# Fitting a helical minibinder to a DUF4398 protein

An asparagine sits partway along the target's helical binding surface, a polar amide amid leucines, isoleucines and alanines. The target is a DUF4398 domain-containing protein from Alteromonadales, and the design is an 86-residue, two-helix minibinder. Every structure and outcome here is computed, not measured.

Target sequence: MKLSINKAINDGRVKSIRLIATIGCGLLLTVGCASNQRVSTESLLAAEQAIDNAERARVSQYAAAELMQAREILGLAKVALTKKDLINANRLAQQSQVTAQLAFAHAELIKAEQINTEIKQSIEQLKQEMQRNRDANL

Starting binder: SRLRREIRKIRRILRKTKRELRAARRLLRRLMRSLPRLRPRRGASSRTVATLRALIDRVNALESEVQSMDDEIDALEEALAAAAAA

Structure prediction before any mutation:
């Protein structure tokens, strides 16, 4: 009688504990997986858009190595997503986006530096012309 | 006339360069602010931060040069106006 009562109580409590733990674990996993998957998918899209924006702006003419690095990191993010490594997929996708945006900013700066050189030359030509006009001032 | 046209042309180019530099500065500053949030503190690359700092320093140097050229063009336009008034 003592063993039968203890067995019945243990079986009831163990089944109830396993059922509660299974439901709770499944609910936590479902919510956590869905949230992390959505965040990782959004981060991958943002990285792809940043790379596409850089390609459309012809950043590869000025910062090809940085843009190549952004594409490589995006590939690693996609592999991590395939392995369900959602934290690393998100981290790598965000790093790819930052790398692409850095390449874009670097290319814009190179273009501005080239224009600045041309402006300096134009100002010098203007100064020489105004000096000639002063020398010819009659 | 021709000198005034050249001055206007240079001012247009300076305005375009200023807009491009402001856009680059905004992007670089956004990237600098986002690095600690996007990666754990240990995961932030010192090389990326050094690159961002170097690019910001280049933007600052170029903005200083653009401002100097803007001031020089203002002085030339003033001189041209003074010569015409004499």
């Amino acid at each position: 009688m003592k063993l039968s009562i203890n067995k019945a109580i243990n079986d009831g409590r163990v089944k109830s504990i396993r059922l509660i733990a299974t439901i709770g674990c499944g609910l936590l996993l479902t919510v956590g997986c869905a949230s992390n998957q959505r965040v990782s998918t959004e981060s991958l899209l943002a990285a792809e858009q940043a790379i596409d924006n850089a390609e459309r702006a012809r950043v590869s003419q000025y910062a090809a190595a940085e843009l190549m690095q952004a594409r490589e990191i995006l590939g690693l993010a996609k592999v991590a997503l395939t392995k369900k490594d959602l934290i690393n997929a998100n981290r790598l996708a965000q790093q790819s986006q930052v790398t692409a945006q850095l390449a874009f900013a670097h290319a814009e700066l190179i273009k501005a530096e080239q224009i600045n050189t041309e402006i300096k030359q134009s100002i010098e030509q203007l100064k020489q012309e105004m000096q000639r006009n002063r020398d010819a001032n009659l | 006339s021709r000198l005034r046209r050249e001055i206007r042309k240079i001012r247009r180019i300076l305005r375009k360069t200023k807009r491009e530099l402001r856009a680059a500065r905004r992007l670089l500053r956004r990237l600098m602010r986002s690095l600690p949030r996007l990666r754990p503190r240990r995961g932030a690359s010192s090389r990326t931060v050094a690159t961002l700092r170097a690019l910001i320093d280049r933007v600052n140097a170029l903005e200083s040069e653009v401002q100097s050229m803007d001031d020089e063009i203002d002085a030339l336009e003033e001189a041209l106006a003074a010569a015409a008034a004499a």

That asparagine is N116. Edits are always to the binder, and residues numbered above 86 always belong to the target. Each trial modifies the incumbent, the best design so far.

## The starting contacts along both helices

Trial 1 is L28K, and the binder bearing it is predicted to engage the target less tightly than the incumbent does. L28, on helix 1, rests against target A105, while the variant has no reliable pose. A charged amine is probably a poor partner for alanine's methyl group.

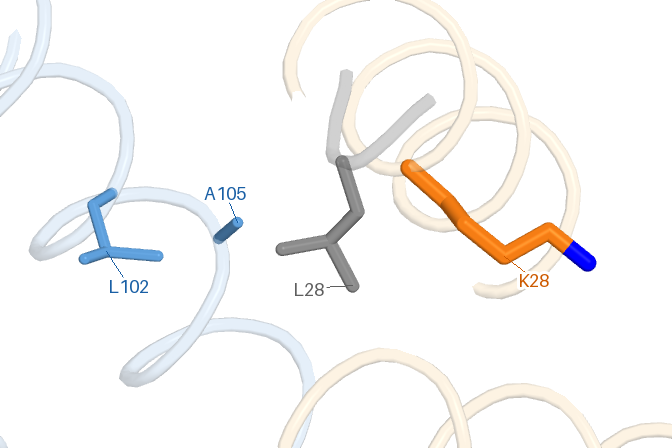
L28K laid onto the earlier pose, with the old side chain gray, the new one orange, and target L102 and A105 blue. Each close-up shows one of several predicted models, with close polar atoms joined by dashes; the description keeps to bonds found in a majority of the models.

Trial 2 combines L31S and E72M, which seem to hurt predicted binding. L31 covers target V98, Q101 and L102, while E72, on helix 2, touches I123 and forms a salt bridge with K127. The variant cannot be placed confidently. Losing either hydrophobic bulk or the charge pair could be responsible.

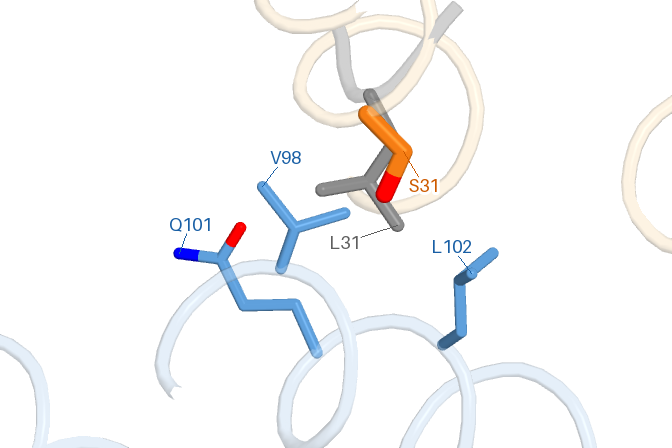
L31S beside target V98, Q101 and L102.

In trial 3, L62I with E72S reduces modelled engagement relative to the incumbent. L62, midway along helix 2, lies against target A112, E113 and N116. Isoleucine branches closer to the backbone, and serine cannot keep the K127 salt bridge, but the pose is uncertain and the effects are inseparable.

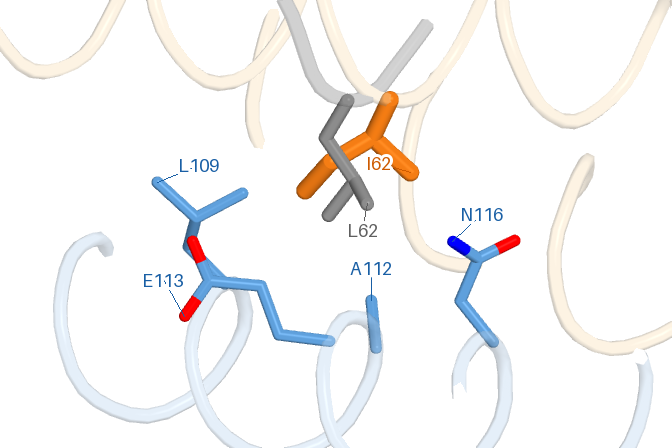
L62I beside target L109, A112, E113 and N116.

Trial 4, L27I with L31F, leaves predicted affinity diminished. These leucines cover the target from V98 to A105, and no dependable pose emerges after the swap. Both replacements are hydrophobic, which suggests that shape matters at one position or both.

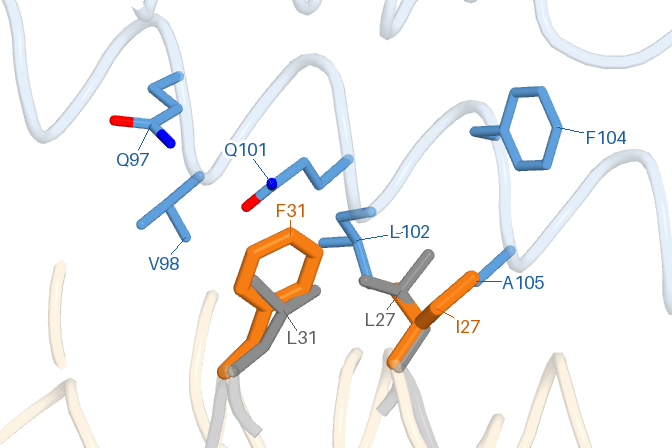
L31F and L27I laid onto the earlier pose, near target V98, Q101, L102, F104 and A105.

The trial 5 variant, L14Q with L62Y, shows reduced binding in the prediction. It puts an amide where leucine meets target I119, and a large ring near A112. Either could interfere, and the new contacts are unresolved. The starting design remains the incumbent.

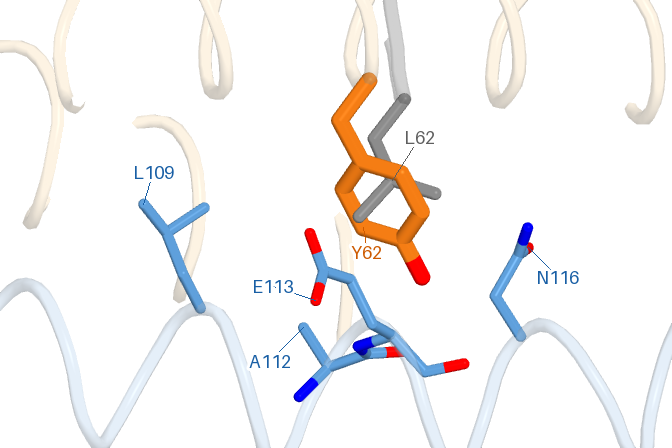
L62Y beside target L109, A112, E113 and N116.

## The first turns of helix 1 and the middle of helix 2

Trial 6 is E6I, and this binder is predicted to engage more tightly than the incumbent. Glutamate only grazes target L126, whereas isoleucine settles against it, plausibly giving that leucine the nonpolar cover a carboxylate cannot. E6I is carried forward.

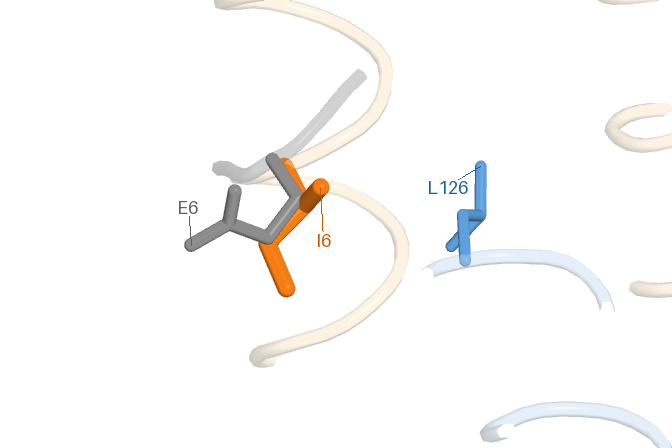
E6I beside target L126.

Trial 7 pairs R2Q with L62F, which seems to hurt predicted binding badly. Glutamine cannot reproduce R2's salt bridge to target E129, and phenylalanine may crowd the surface around A112. With no trustworthy pose, neither edit can be singled out.

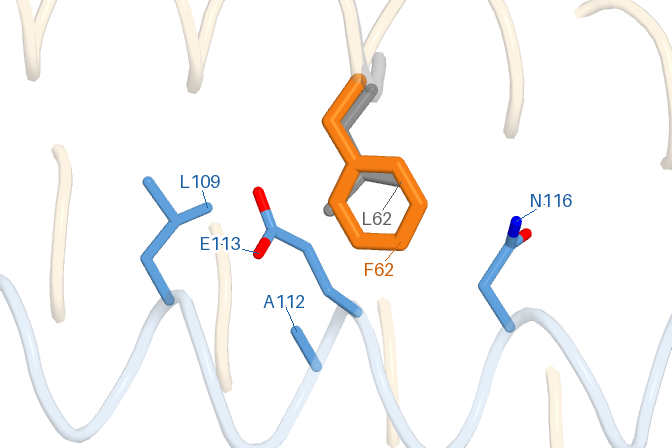
L62F beside target L109, A112, E113 and N116.

In trial 8, L62Y alone reduces modelled engagement. Tyrosine keeps the contact with target E113 but loses A112 and N116. Binder E65 also loses its hydrogen bond to N116, and L31 leaves L102, although E65 gains packing with K120 and M69 with N116. The ring likely fits poorly enough to shift its neighbours. L62 stays.

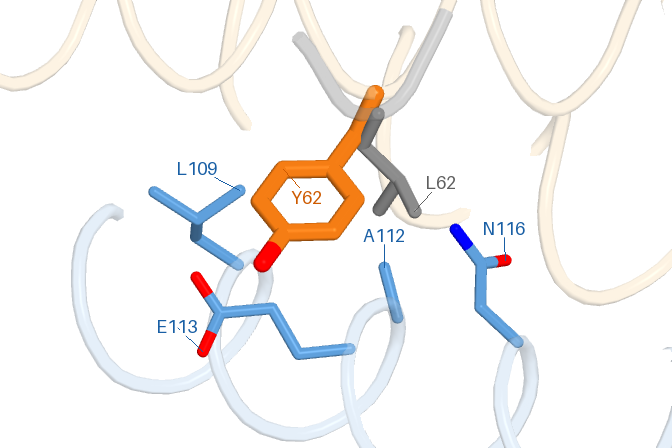
L62Y with target L109, A112, E113 and N116.

## The target's stretch from K111 to I123

Trial 9, E20L, leaves predicted affinity greatly improved over the incumbent. This helix 1 glutamate hardly reaches target I115, and in the starting model it lies near the like-charged E108. Leucine instead nestles against K111 and A112, though binder M69 loses touch with K120. Added hydrophobic contact and relief of repulsion probably both contribute. E20L is kept.

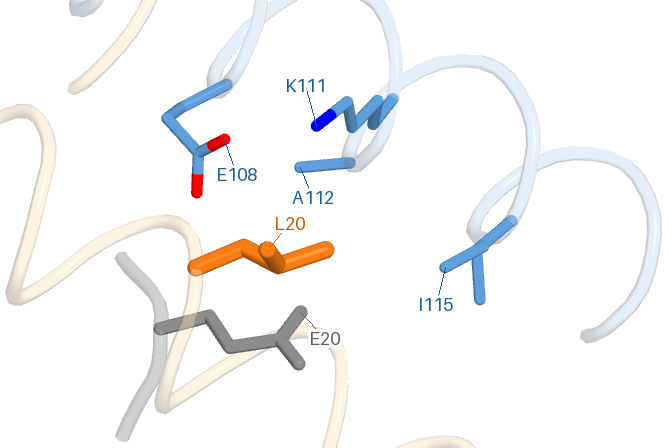
E20L beside target E108, K111, A112 and I115.

The trial 10 variant, E65W, shows sharply reduced binding in the prediction. On helix 2, E65 forms a hydrogen bond with target N116 and a salt bridge with K120. Tryptophan lies across both residues and I119 but makes neither polar interaction, and binder L62 loses N116. Extra surface apparently cannot replace the charge pairing, so E65 stays.

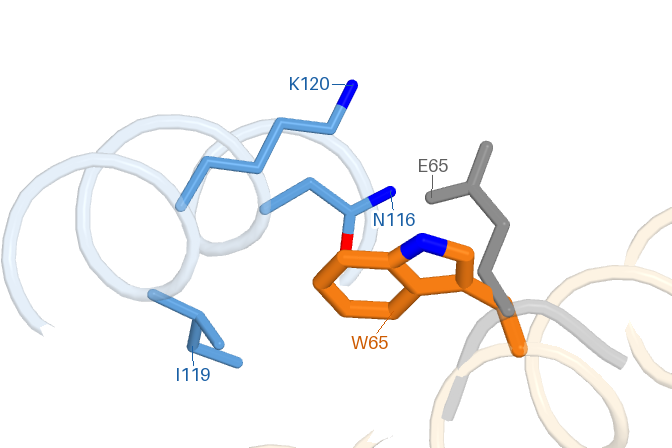
E65W beside target N116, I119 and K120.

Trial 11 brings S34I and I73V, and this binder is expected to engage more tightly than the incumbent. Position 34 has no stable target contact before or after, and valine touches target I123 just as isoleucine does. The contacts do not explain the gain. Both edits go forward.

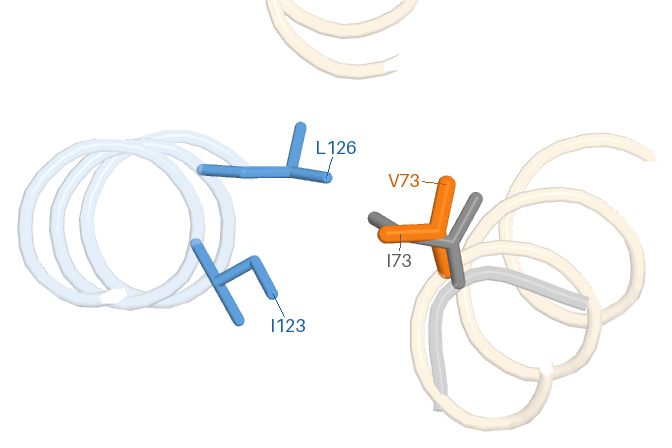
I73V beside target I123 and L126.

Trial 12, T17S with V73G, seems neutral for predicted binding. Position 17 trades packing against target A112 for a hydrogen bond to N116, while glycine gives up I123. Elsewhere, binder K9 pairs with E118, and A24 and L55 reach L109, but L62 loses A112 and N116. Gains and losses may cancel, and neither edit is kept.

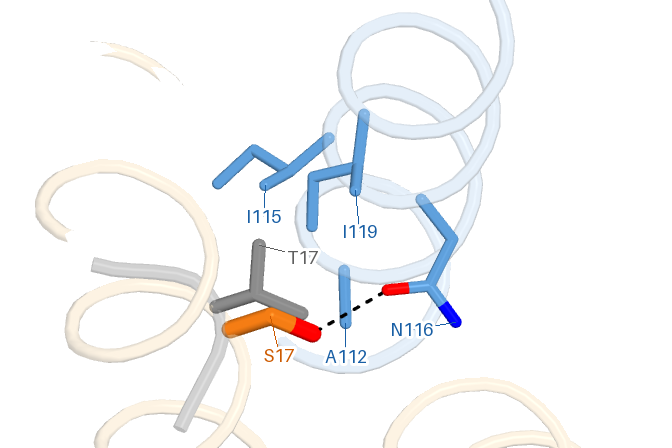
T17S beside target A112, I115, N116 and I119.

## Around target H106 and E108

In trial 13, R2Y with L55T gives modelled engagement comparable to the incumbent's. Tyrosine still lies against target E129, without the salt bridge. The shorter threonine only brushes L102, H106 and L109, but binder T51 now meets L102, perhaps compensating. The incumbent stands.

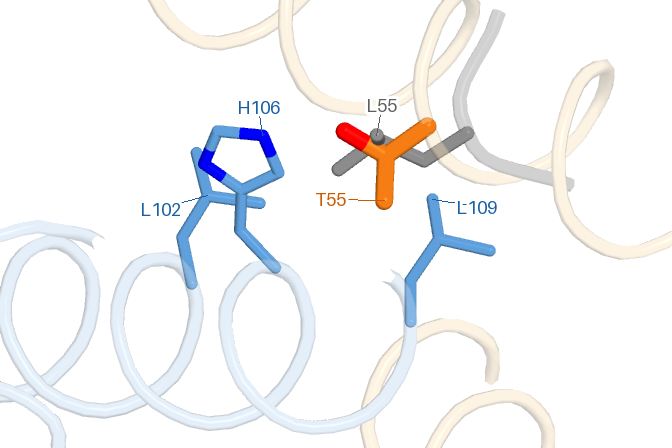
L55T beside target L102, H106 and L109.

Trial 14, L27R with L62Q, leaves predicted affinity improved. Arginine preserves leucine's contacts with target Q101, F104 and A105 and adds a salt bridge to E108, as suits a long aliphatic stem with a charged tip. Glutamine gives up A112, keeps E113 and hydrogen-bonds to N116. Binder T17 also gains hydrogen bonds to N116 and the A112 backbone.

Either edit could drive the gain, and both are carried forward. Taken with the isoleucine and aromatic variants, this suggests that position 62 suits a flexible, medium-sized side chain, which need not be hydrophobic.

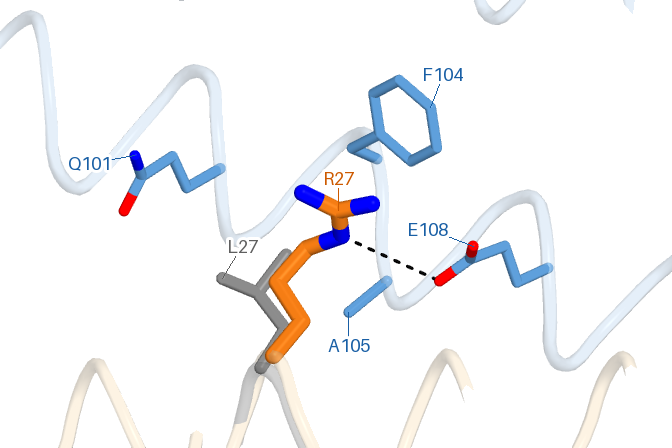
L27R beside target Q101, F104, A105 and E108.

The trial 15 variant, L20R, shows reduced binding in the prediction. Arginine still touches target K111 and A112 and forms a salt bridge with E108, but brings its charge close to K111. Binder R27 and A24 lose their bonds to E108, and I10 loses L126. The new bridge thus seems merely to displace an existing one. Leucine stays, having outperformed both charges, perhaps because each meets a like-charged neighbour here.

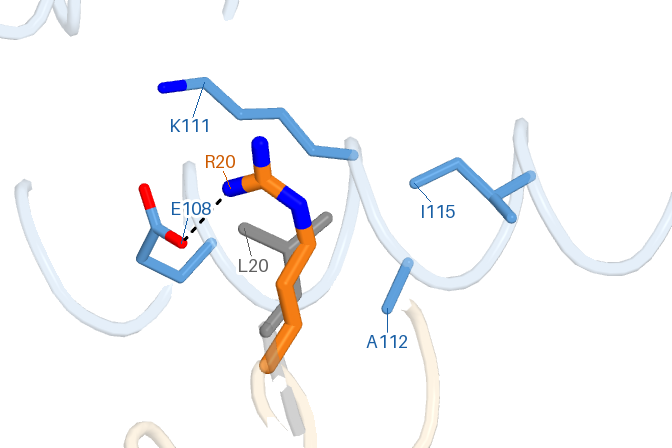
L20R beside target E108, K111, A112 and I115.

## The tips of helix 2

Trial 16 is A83E, and this binder is predicted to engage about as tightly as the incumbent. Alanine has no lasting target contact, while glutamate reaches target R134 and forms a salt bridge. A peripheral charge pair may gain little in competition with water. The edit is not kept.

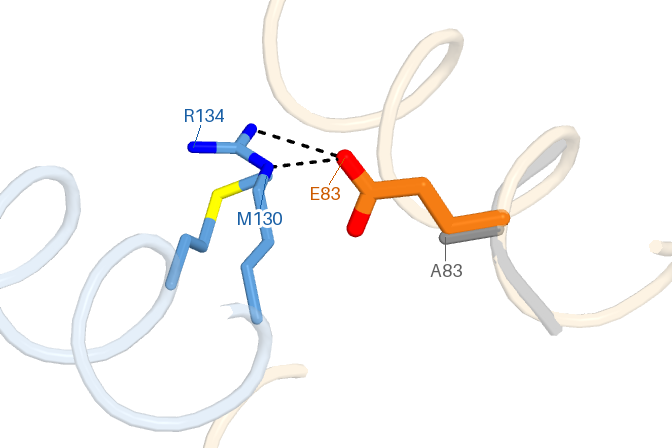
A83E beside target M130 and R134.

Trial 17, A44L, seems neutral for predicted binding. Leucine reaches target V98, where alanine makes no consistent contact. Binder L31 already touches V98, so there may be little left to bury. A44 stays.

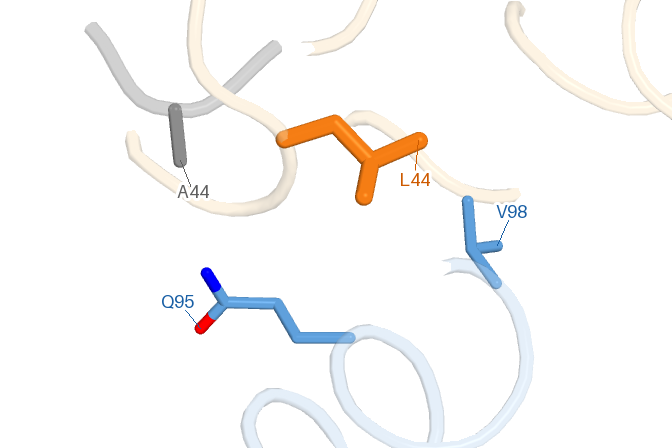
A44L beside target Q95 and V98.

## The whole interface

The best design carries E6I, E20L, L27R, S34I, L62Q and I73V. It has a confidently modelled interface and is predicted to bind far better than the start.

Final binder: SRLRRIIRKIRRILRKTKRLLRAARRRLRRLMRILPRLRPRRGASSRTVATLRALIDRVNAQESEVQSMDDEVDALEEALAAAAAA

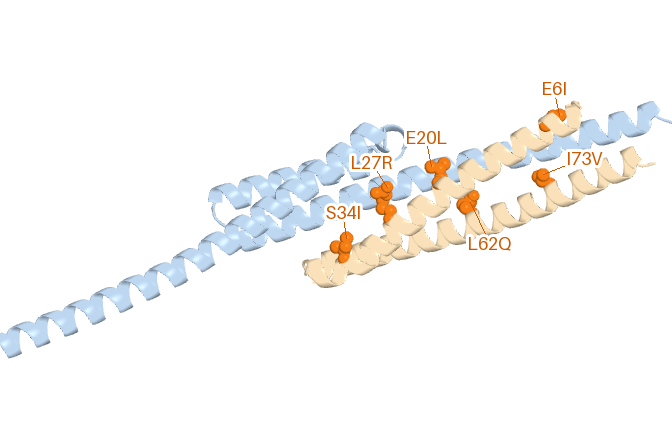
The final complex, with the target pale blue, the binder pale orange, and side chains that differ from the start as orange spheres.

The predictions favor a long hydrophobic seam. Binder L28, L31, L52 and V59 cover the target from V98 to L109, while I10, L14, M69, V73 and L76 cover I119 to M130. The clearest gains come from extending that seam with aliphatic side chains at position 6, facing L126, and position 20, facing K111 and A112.

Alongside it, they favor matched polar partners: glutamate at 65 for target K120 and, supported only as a pair, arginine at 27 for E108 with glutamine at 62 for N116. They disfavor lysine at 28, either charge at 20, aromatic bulk at 62 and tryptophan at 65. Extra contacts at the tips of helix 2 bring no clear predicted benefit.